# Mutating the CDR3 of a nanobody against a chalcone/stilbene synthase domain protein

The starting design was a 123-residue nanobody, modelled with its CDR3 lying along a β-strand of the target, a chalcone/stilbene synthase C-terminal domain-containing protein. All structures and binding outcomes described here came from computation, not from experiment.

Target sequence: MSWRIGNHGFEMGLSRRVPELLRAHTRAWIEPWLAGHGLGTRDVGSWAVHPGGPSIITAVQQSLALDDQKVELSRRILRDHGNMSSPTVLFILDALMHANARRPWVTLAFGPGLAGEAMLLA

Starting design: QVQLVESGGGLVQAGGSLRLSCAASGSISDFSIMGWYRQAPGKERELVAAIARNGKTKYADSVKGRFTISRDNAKNTVYLQMNSLKPEDTAVYYCNFRETRKSYGVVTLRLYWGKGTPVTVSS

Structure prediction before any mutation:
């Protein structure tokens, strides 16, 4: 049996399948982590999702059942600055501060191989 | 940079056993959760088993009683012992490690995935 679709095909298909994987699994990744810090997803004031595109923001919103207001900053960043391939944490923090976003904040970023990073800022 | 390497997959007859391993290389980290997902052709990737730092485990209903997850924290390695294998266990198996850190008042979660190891169970 060839491993082509499992390794290389999956990496090639990440741009097409990344939103579905995020929709299916983001809640399972994030909810227990927040619970370990005494928070449910609804206790988070603002979510800043690294804008890989509108479909990434939508997938995270659907997975976590977030109201539009909770992801509005993410959509504004995408609208105003495009799909930045590697925005720095300082840029995201500046955007949250400038928008006077409701705290606590969670930032989410996903990279190659679905490597992911989330930060909680109270 | 952390890289996850799976091993132990292959072809096995129904009723047989396999033991999967996944080791983290690169910088040394203390991972909060280690786990296994699988993806069969045409299906979504699903959780198979997960194990926390304190040894607490979770299993998908479809594998409960047949699969056992364990971890070796000193080696940053997770294992999946798969017994009584069925053709429906045929999938690519991916390890997934989670790292939680707190630094300068910021709490971060990092997720790592292996490239996957195929398992085929023939009748």
């Amino acid at each position: 049996m060839s491993w082509r679709i499992g390794n290389h095909g999956f990496e090639m298909g990440l741009s097409r399948r990344v939103p579905e994987l995020l929709r299916a699994h983001t809640r399972a990744w994030i909810e227990p982590w927040l619970a370990g810090h005494g928070l449910g997803t609804r206790d988070v004031g603002s979510w800043a999702v690294h804008p890989g595109g509108p479909s990434i923001i939508t997938a995270v919103q659907q997975s976590l059942a977030l109201d539009d207001q909770k992801v509005e900053l993410s959509r504004r960043i995408l609208r105003d600055h495009g799909n930045m391939s590697s925005p720095t944490v300082l840029f995201i923090l500046d955007a949250l501060m400038h928008a006077n976003a409701r705290r606590p904040w969670v930032t989410l970023a996903f990279g190659p191989g679905l490597a992911g990073e989330a930060m909680l800022l109270a | 940079q952390v890289q996850l390497v799976e091993s132990g997959g292959g072809l096995v007859q129904a009723g047989g056993s396999l033991r999967l391993s996944c080791a983290a290389s690169g910088s040394i980290s203390d991972f909060s959760i280690m786990g296994w997902y699988r993806q069969a052709p045409g299906k979504e990737r699903e959780l198979v088993a997960a194990i926390a730092r304190n040894g607490k485990t979770k299993y998908a209903d479809s594998v409960k009683g047949r699969f056992t997850i364990s971890r070796d924290n000193a080696k940053n390695t997770v294992y999946l012992q798969m017994n009584s294998l069925k053709p429906e266990d045929t999938a690519v198996y991916y390890c997934n490690f989670r790292e939680t850190r707190k630094s300068y008042g910021v709490v971060t979660l990092r997720l790592y995935w292996g490239k996957g190891t195929p398992v085929t169970v023939s009748s």

Residues are numbered sequentially along each chain, not by an antibody scheme. Binder residues V107, L109 and L111 formed backbone hydrogen bonds with target L120, A118 and G116, respectively, while their side chains met a helical surface made of target W29, W33 and H37. Of the alternating binder residues, V106 touched target M119 and L121, T108 touched M119, and R110 formed a salt bridge with E117.

Binder R98 lay against target W29 and hydrogen-bonded to the backbone of A28. In the framework, Y37 and R45 contacted target H25, and W113 rested on target L114. Each step was made on, and compared with, the best design so far, called the incumbent.

## 1. V106Y

The mutation V106Y left predicted affinity about the same. Tyrosine lay against target M119 and L121 as valine had, so the larger ring found no new partner. The hydrogen bond from binder R98 shifted from the backbone of target A28 to that of W29. The starting design remained the incumbent.

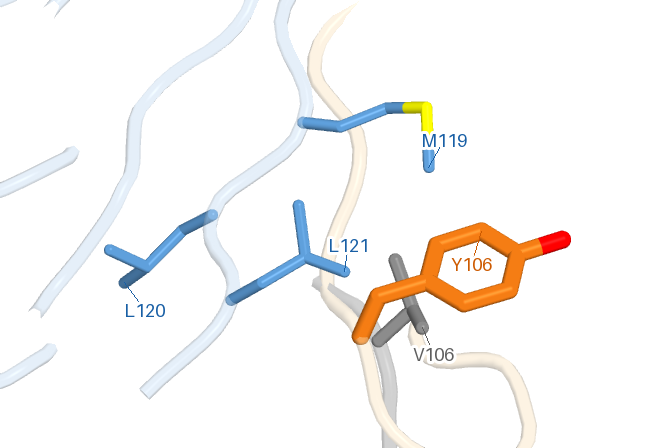
V106Y beside target M119, L120 and L121, with the old side chain in gray, the new one in orange and target residues in blue. Here and below, any dashes link polar atoms that lie close in one sampled model; only those that persist from model to model count as bonds in the text.

## 2. L111Y

With L111Y, the modelled interface deteriorated, and the mutation was dropped. Leucine had rested on target W29 while its backbone paired with G116. The variant could not be placed reliably, so its contacts are unknown. A rigid aromatic ring may be too large for this space between helix and strand.

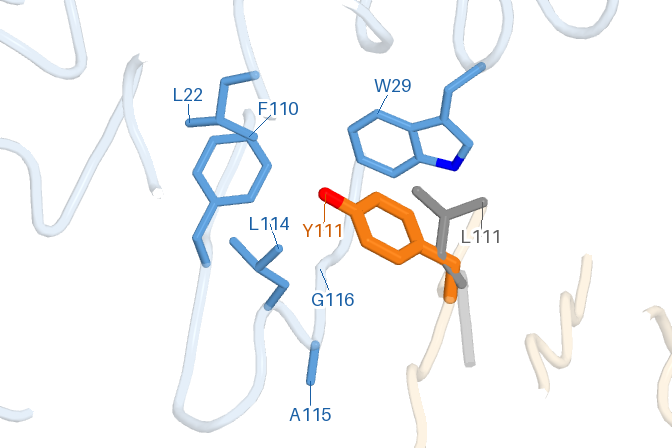
L111Y among target residues including W29, L114 and G116.

## 3. V106I and T108N

Combining V106I with T108N lowered predicted affinity, and neither was kept. Both original residues had touched target M119, with V106 also reaching L121. No dependable binding geometry emerged for the variant. Asparagine suits a β-strand less well than threonine, which may have mattered, but this step did not separate the mutations.

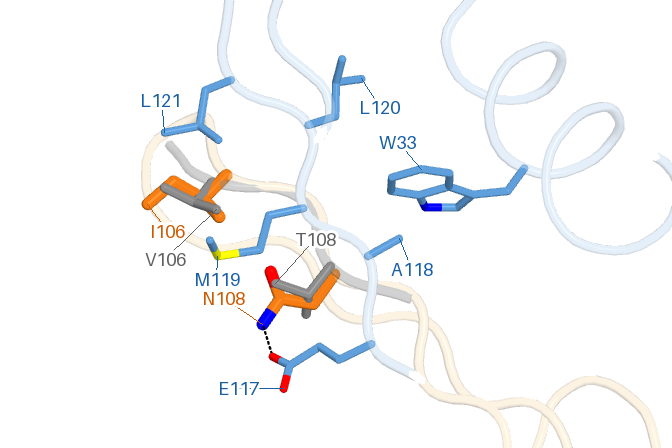
V106I and T108N along the target strand from E117 to L121, with W33 also drawn.

## 4. R98I and V107L

The pair R98I and V107L made the modelled interface deteriorate, so the starting design stood. Binder R98 had contacted target A28 and W29, and V107 had sat against target W33 and H37. Isoleucine cannot make arginine's side-chain hydrogen bond, and leucine branches differently from valine. The variant's placement was too uncertain to show whether either difference was responsible.

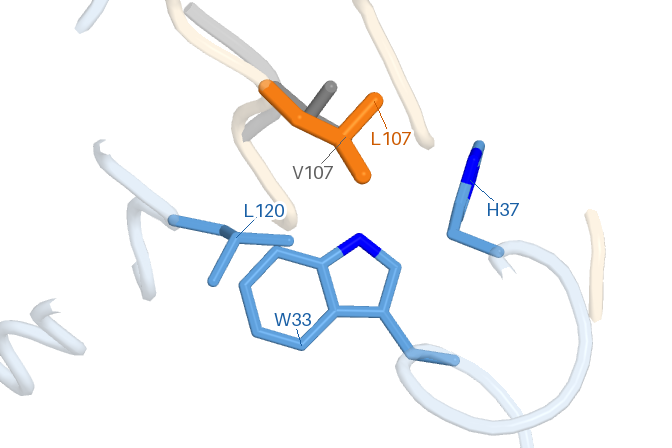
V107L beside target W33, H37 and L120.

## 5. L109S

After L109S, predicted affinity was higher, and the variant became the incumbent. Leucine had made nonpolar contact with target W29 and W33. Serine kept the W33 contact and the backbone pairing with A118, and it formed a hydrogen bond to W29. Elsewhere, binder Y37 lost contact with target H25.

Although tryptophan is largely hydrophobic, its ring NH can donate a hydrogen bond. A small hydroxyl-bearing residue probably suited this site by offering a polar partner without crowding the rings.

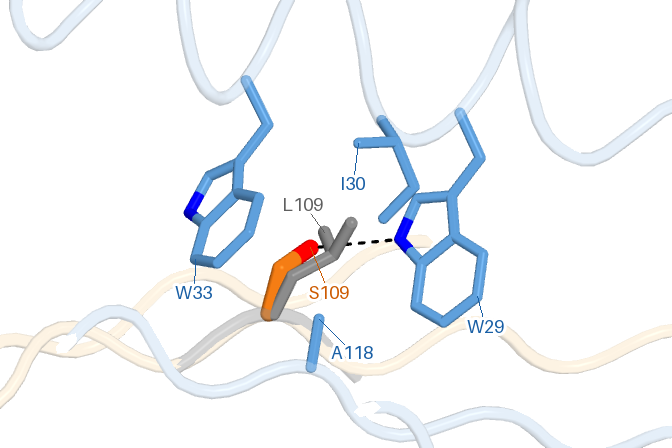
L109S with target W29, I30, W33 and A118.

## 6. T108A

T108A produced no clear change in the modelled interface and was not adopted. Threonine had leaned on target M119, whereas alanine only grazed W33, E117, A118 and M119. In the binder framework, Y37 regained target H25 and R45 reached L21. Either the threonine contact contributed little or these gains offset its loss.

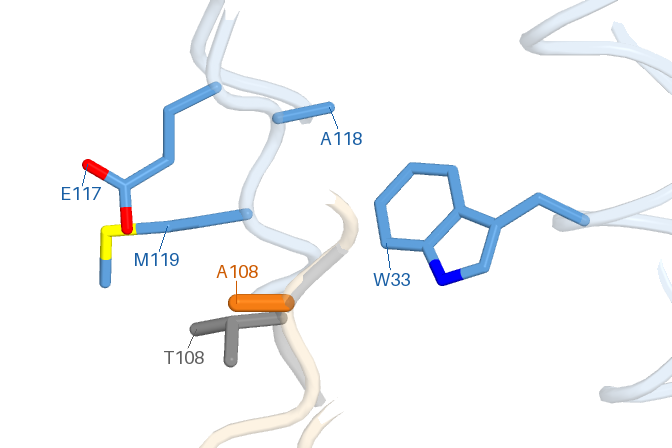
T108A near target W33, E117, A118 and M119.

## 7. T108D and R110Y

Together, T108D and R110Y gave a far lower predicted affinity and were discarded. Binder T108 had touched target M119, and R110 had formed the salt bridge with E117. The variant had no trustworthy pose, but charge offers a plausible explanation: the pair removed the positive partner of target E117 and introduced a negative side chain nearby.

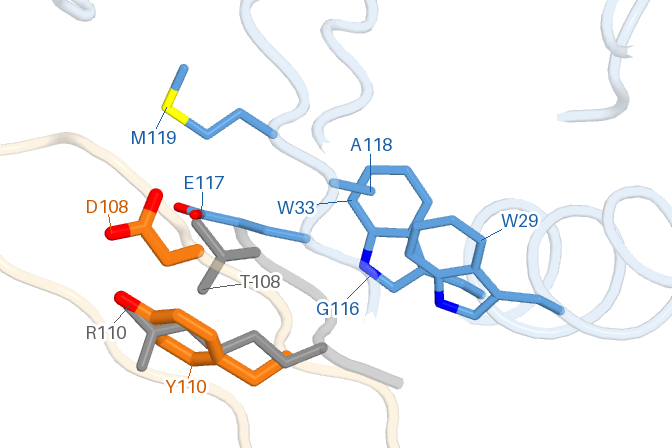
T108D and R110Y with target residues including G116, E117 and M119.

## 8. L111I

The modelled interface improved with L111I, which joined L109S in the incumbent. Isoleucine preserved leucine's contact with target W29 and its backbone bond to G116, and it also fitted against G116. Binder Y37 again touched target H25. Isoleucine branches at the β-carbon, which may have filled space close to the paired backbones while favoring an extended strand.

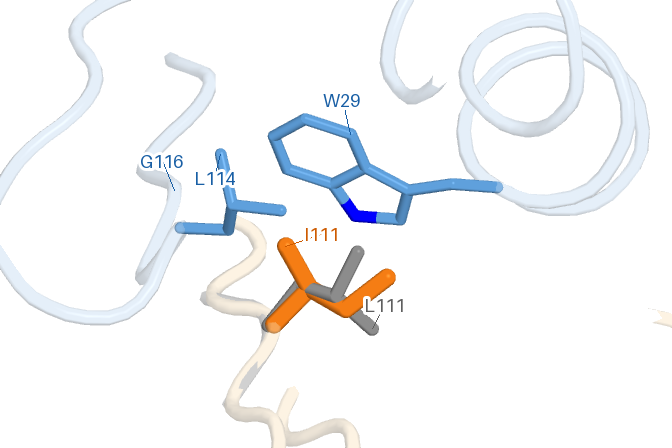
L111I beside target W29, L114 and G116.

## 9. V107I and S109Y

When V107I and S109Y were introduced, predicted affinity was lower, and the incumbent was retained. Isoleucine kept valine's contacts with target W33 and H37 and added side-chain contact with L120. Tyrosine lay against target W29 and W33 but lacked serine's hydrogen bond to W29.

The backbone pairing survived, and binder V106 and T108 gained contact with target L121 and E117, respectively. However, binder Y37 and W113 left target H25, and R98 lost its bond to A28. Added bulk may have eased the binder away from the helix, although neither mutation could be blamed alone.

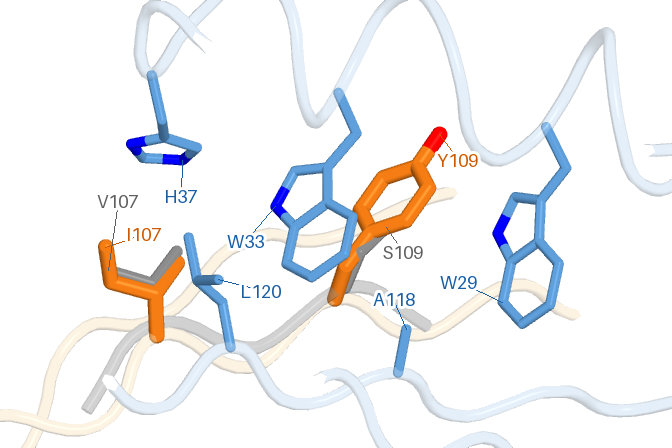
V107I and S109Y with target W29, W33, H37, A118 and L120.

## 10. V107W and T108I

V107W with T108I yielded higher predicted affinity, and both were carried forward. Tryptophan retained the contact with target H37 and the backbone bond to L120, but not valine's contact with W33. At binder position 108, the side-chain partner changed from target M119 to E117. Binder V106 gained contact with target L121.

A broad ring beside histidine and a strand-favoring isoleucine are both chemically reasonable. Still, the contacts did not clearly explain the gain, and the credit belongs to the pair.

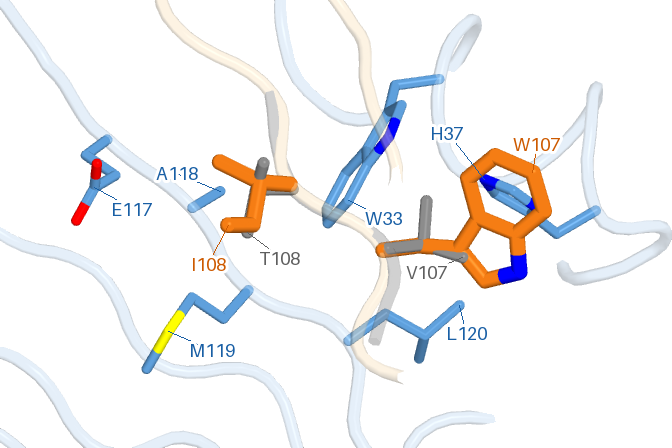
V107W and T108I with target W33, H37 and the strand from E117 to L120.

## 11. V106I

On its own, V106I left predicted affinity essentially level, so valine stayed. Isoleucine covered the same target residues, M119 and L121, and binder R98 picked up contact with target W29. This result hints that T108N caused the loss in step 3, although the surrounding sequence had since changed.

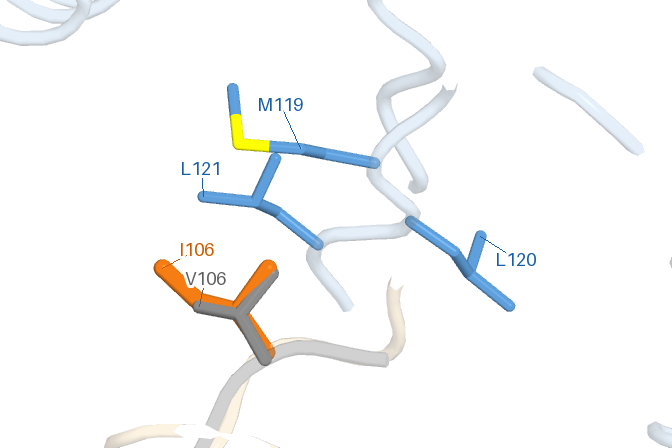
V106I next to target M119, L120 and L121.

## 12. R98I

The modelled interface held roughly steady under R98I, which was not retained. Arginine's hydrogen bond to the backbone of target A28 gave way to nonpolar contact with W29. Binder N96 reached target H25, while binder W113 gained contact with L21 and a hydrogen bond to H25. The arginine bond thus appeared replaceable, perhaps because these new interactions compensated.

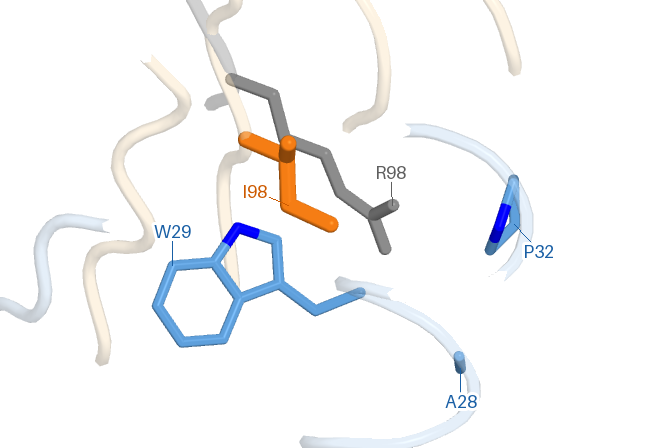
R98I near target A28, W29 and P32.

## 13. I108D and R110Y

With I108D and R110Y, the modelled interface deteriorated sharply, and both were rejected. In the incumbent, I108 and R110 each touched target E117, with arginine supplying the salt bridge. As in step 7, the variant could not be positioned with confidence. The repeat was consistent with a charge mismatch at E117, but aspartate's poor fit to strands or the tyrosine ring could also have contributed.

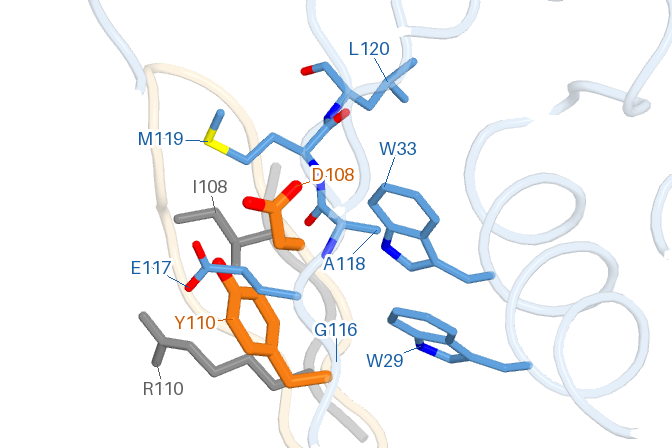
I108D and R110Y laid onto the earlier design's pose, with target W29, W33 and G116 through L120.

## 14. S109R

S109R resulted in much lower predicted affinity, and serine was kept. Arginine contacted target W29 and W33 and maintained the pairing with A118, but its side-chain hydrogen bond went to the backbone of W29. Binder R98 also lost its bond to target A28. The contacts changed modestly for so large a loss, so the cost may have come from confining a long, charged side chain where serine had fitted.

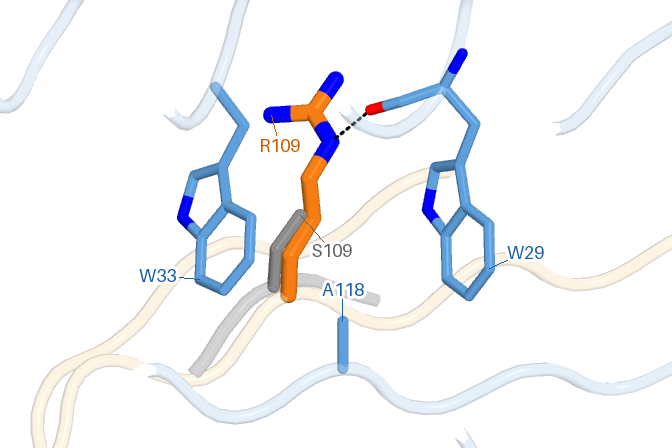
S109R beside target W29, W33 and A118.

## 15. I111T

Predicted affinity was about unchanged by I111T, and the incumbent kept isoleucine. Threonine reproduced the contacts with target W29 and G116, including the backbone bond, and binder R98 gained contact with W29. Because threonine is polar but also β-branched, shape seemed to matter more here than hydrophobicity.

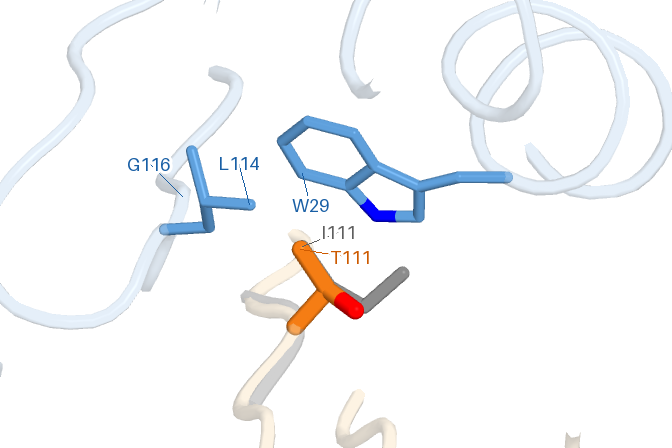
I111T with target W29, L114 and G116.

## 16. I108T and I111L

Restoring two starting residues through I108T and I111L caused the modelled interface to deteriorate, and neither reversion was adopted. Threonine touched target M119 in place of E117. Leucine kept the W29 contact and the backbone bond but no longer fitted against target G116. This agreed with step 8, though the share due to position 108 remained unresolved.

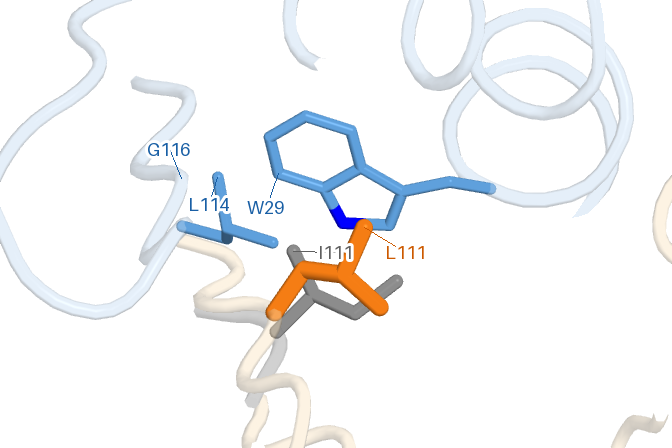
I111L near target W29, L114 and G116.

## The final design

The best design overall came from step 10 and carried V107W, T108I, L109S and L111I. Its predicted affinity was far higher than that of the starting design, and its interface was modelled with moderate confidence.

Final design: QVQLVESGGGLVQAGGSLRLSCAASGSISDFSIMGWYRQAPGKERELVAAIARNGKTKYADSVKGRFTISRDNAKNTVYLQMNSLKPEDTAVYYCNFRETRKSYGVWISRIYWGKGTPVTVSS

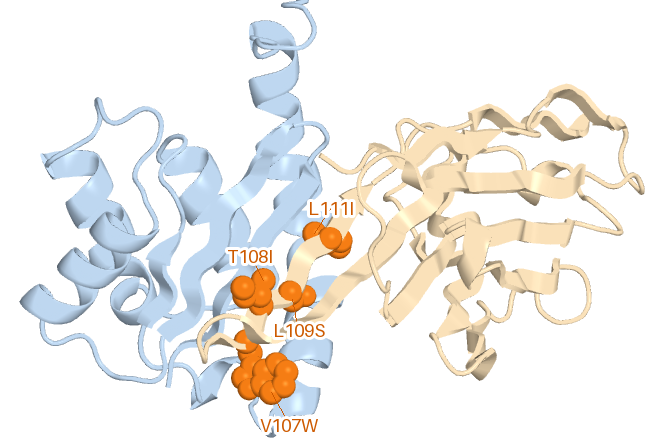
The final complex, with the target in pale blue, the binder in pale orange and side chains that differ from the start as orange spheres.

## What the predictions favor against this target

The predictions favor a CDR3 strand whose positions 107, 109 and 111 pair with the backbone of target L120, A118 and G116. Binder R45 and W113 support it at target H25, with Y112 at A115 and W113 also at L114. Pairing alone is not enough, since it persisted in several poorer variants.

The clearest preferences are a small hydrogen-bonding serine at binder position 109, beside target W29, and a β-branched isoleucine or threonine at 111. Tryptophan at 107 and isoleucine at 108 are favored as a pair. Arginine at 110 appears worth keeping opposite target E117, although it was never changed alone. Positions 98 and 106 tolerated the single mutations tried.

The predictions disfavor tyrosine at 111 and larger residues at 109, especially arginine. Asparagine at 108 is suspect, and aspartate at 108 combined with tyrosine at 110 sharply lowered predicted affinity in both backgrounds tested.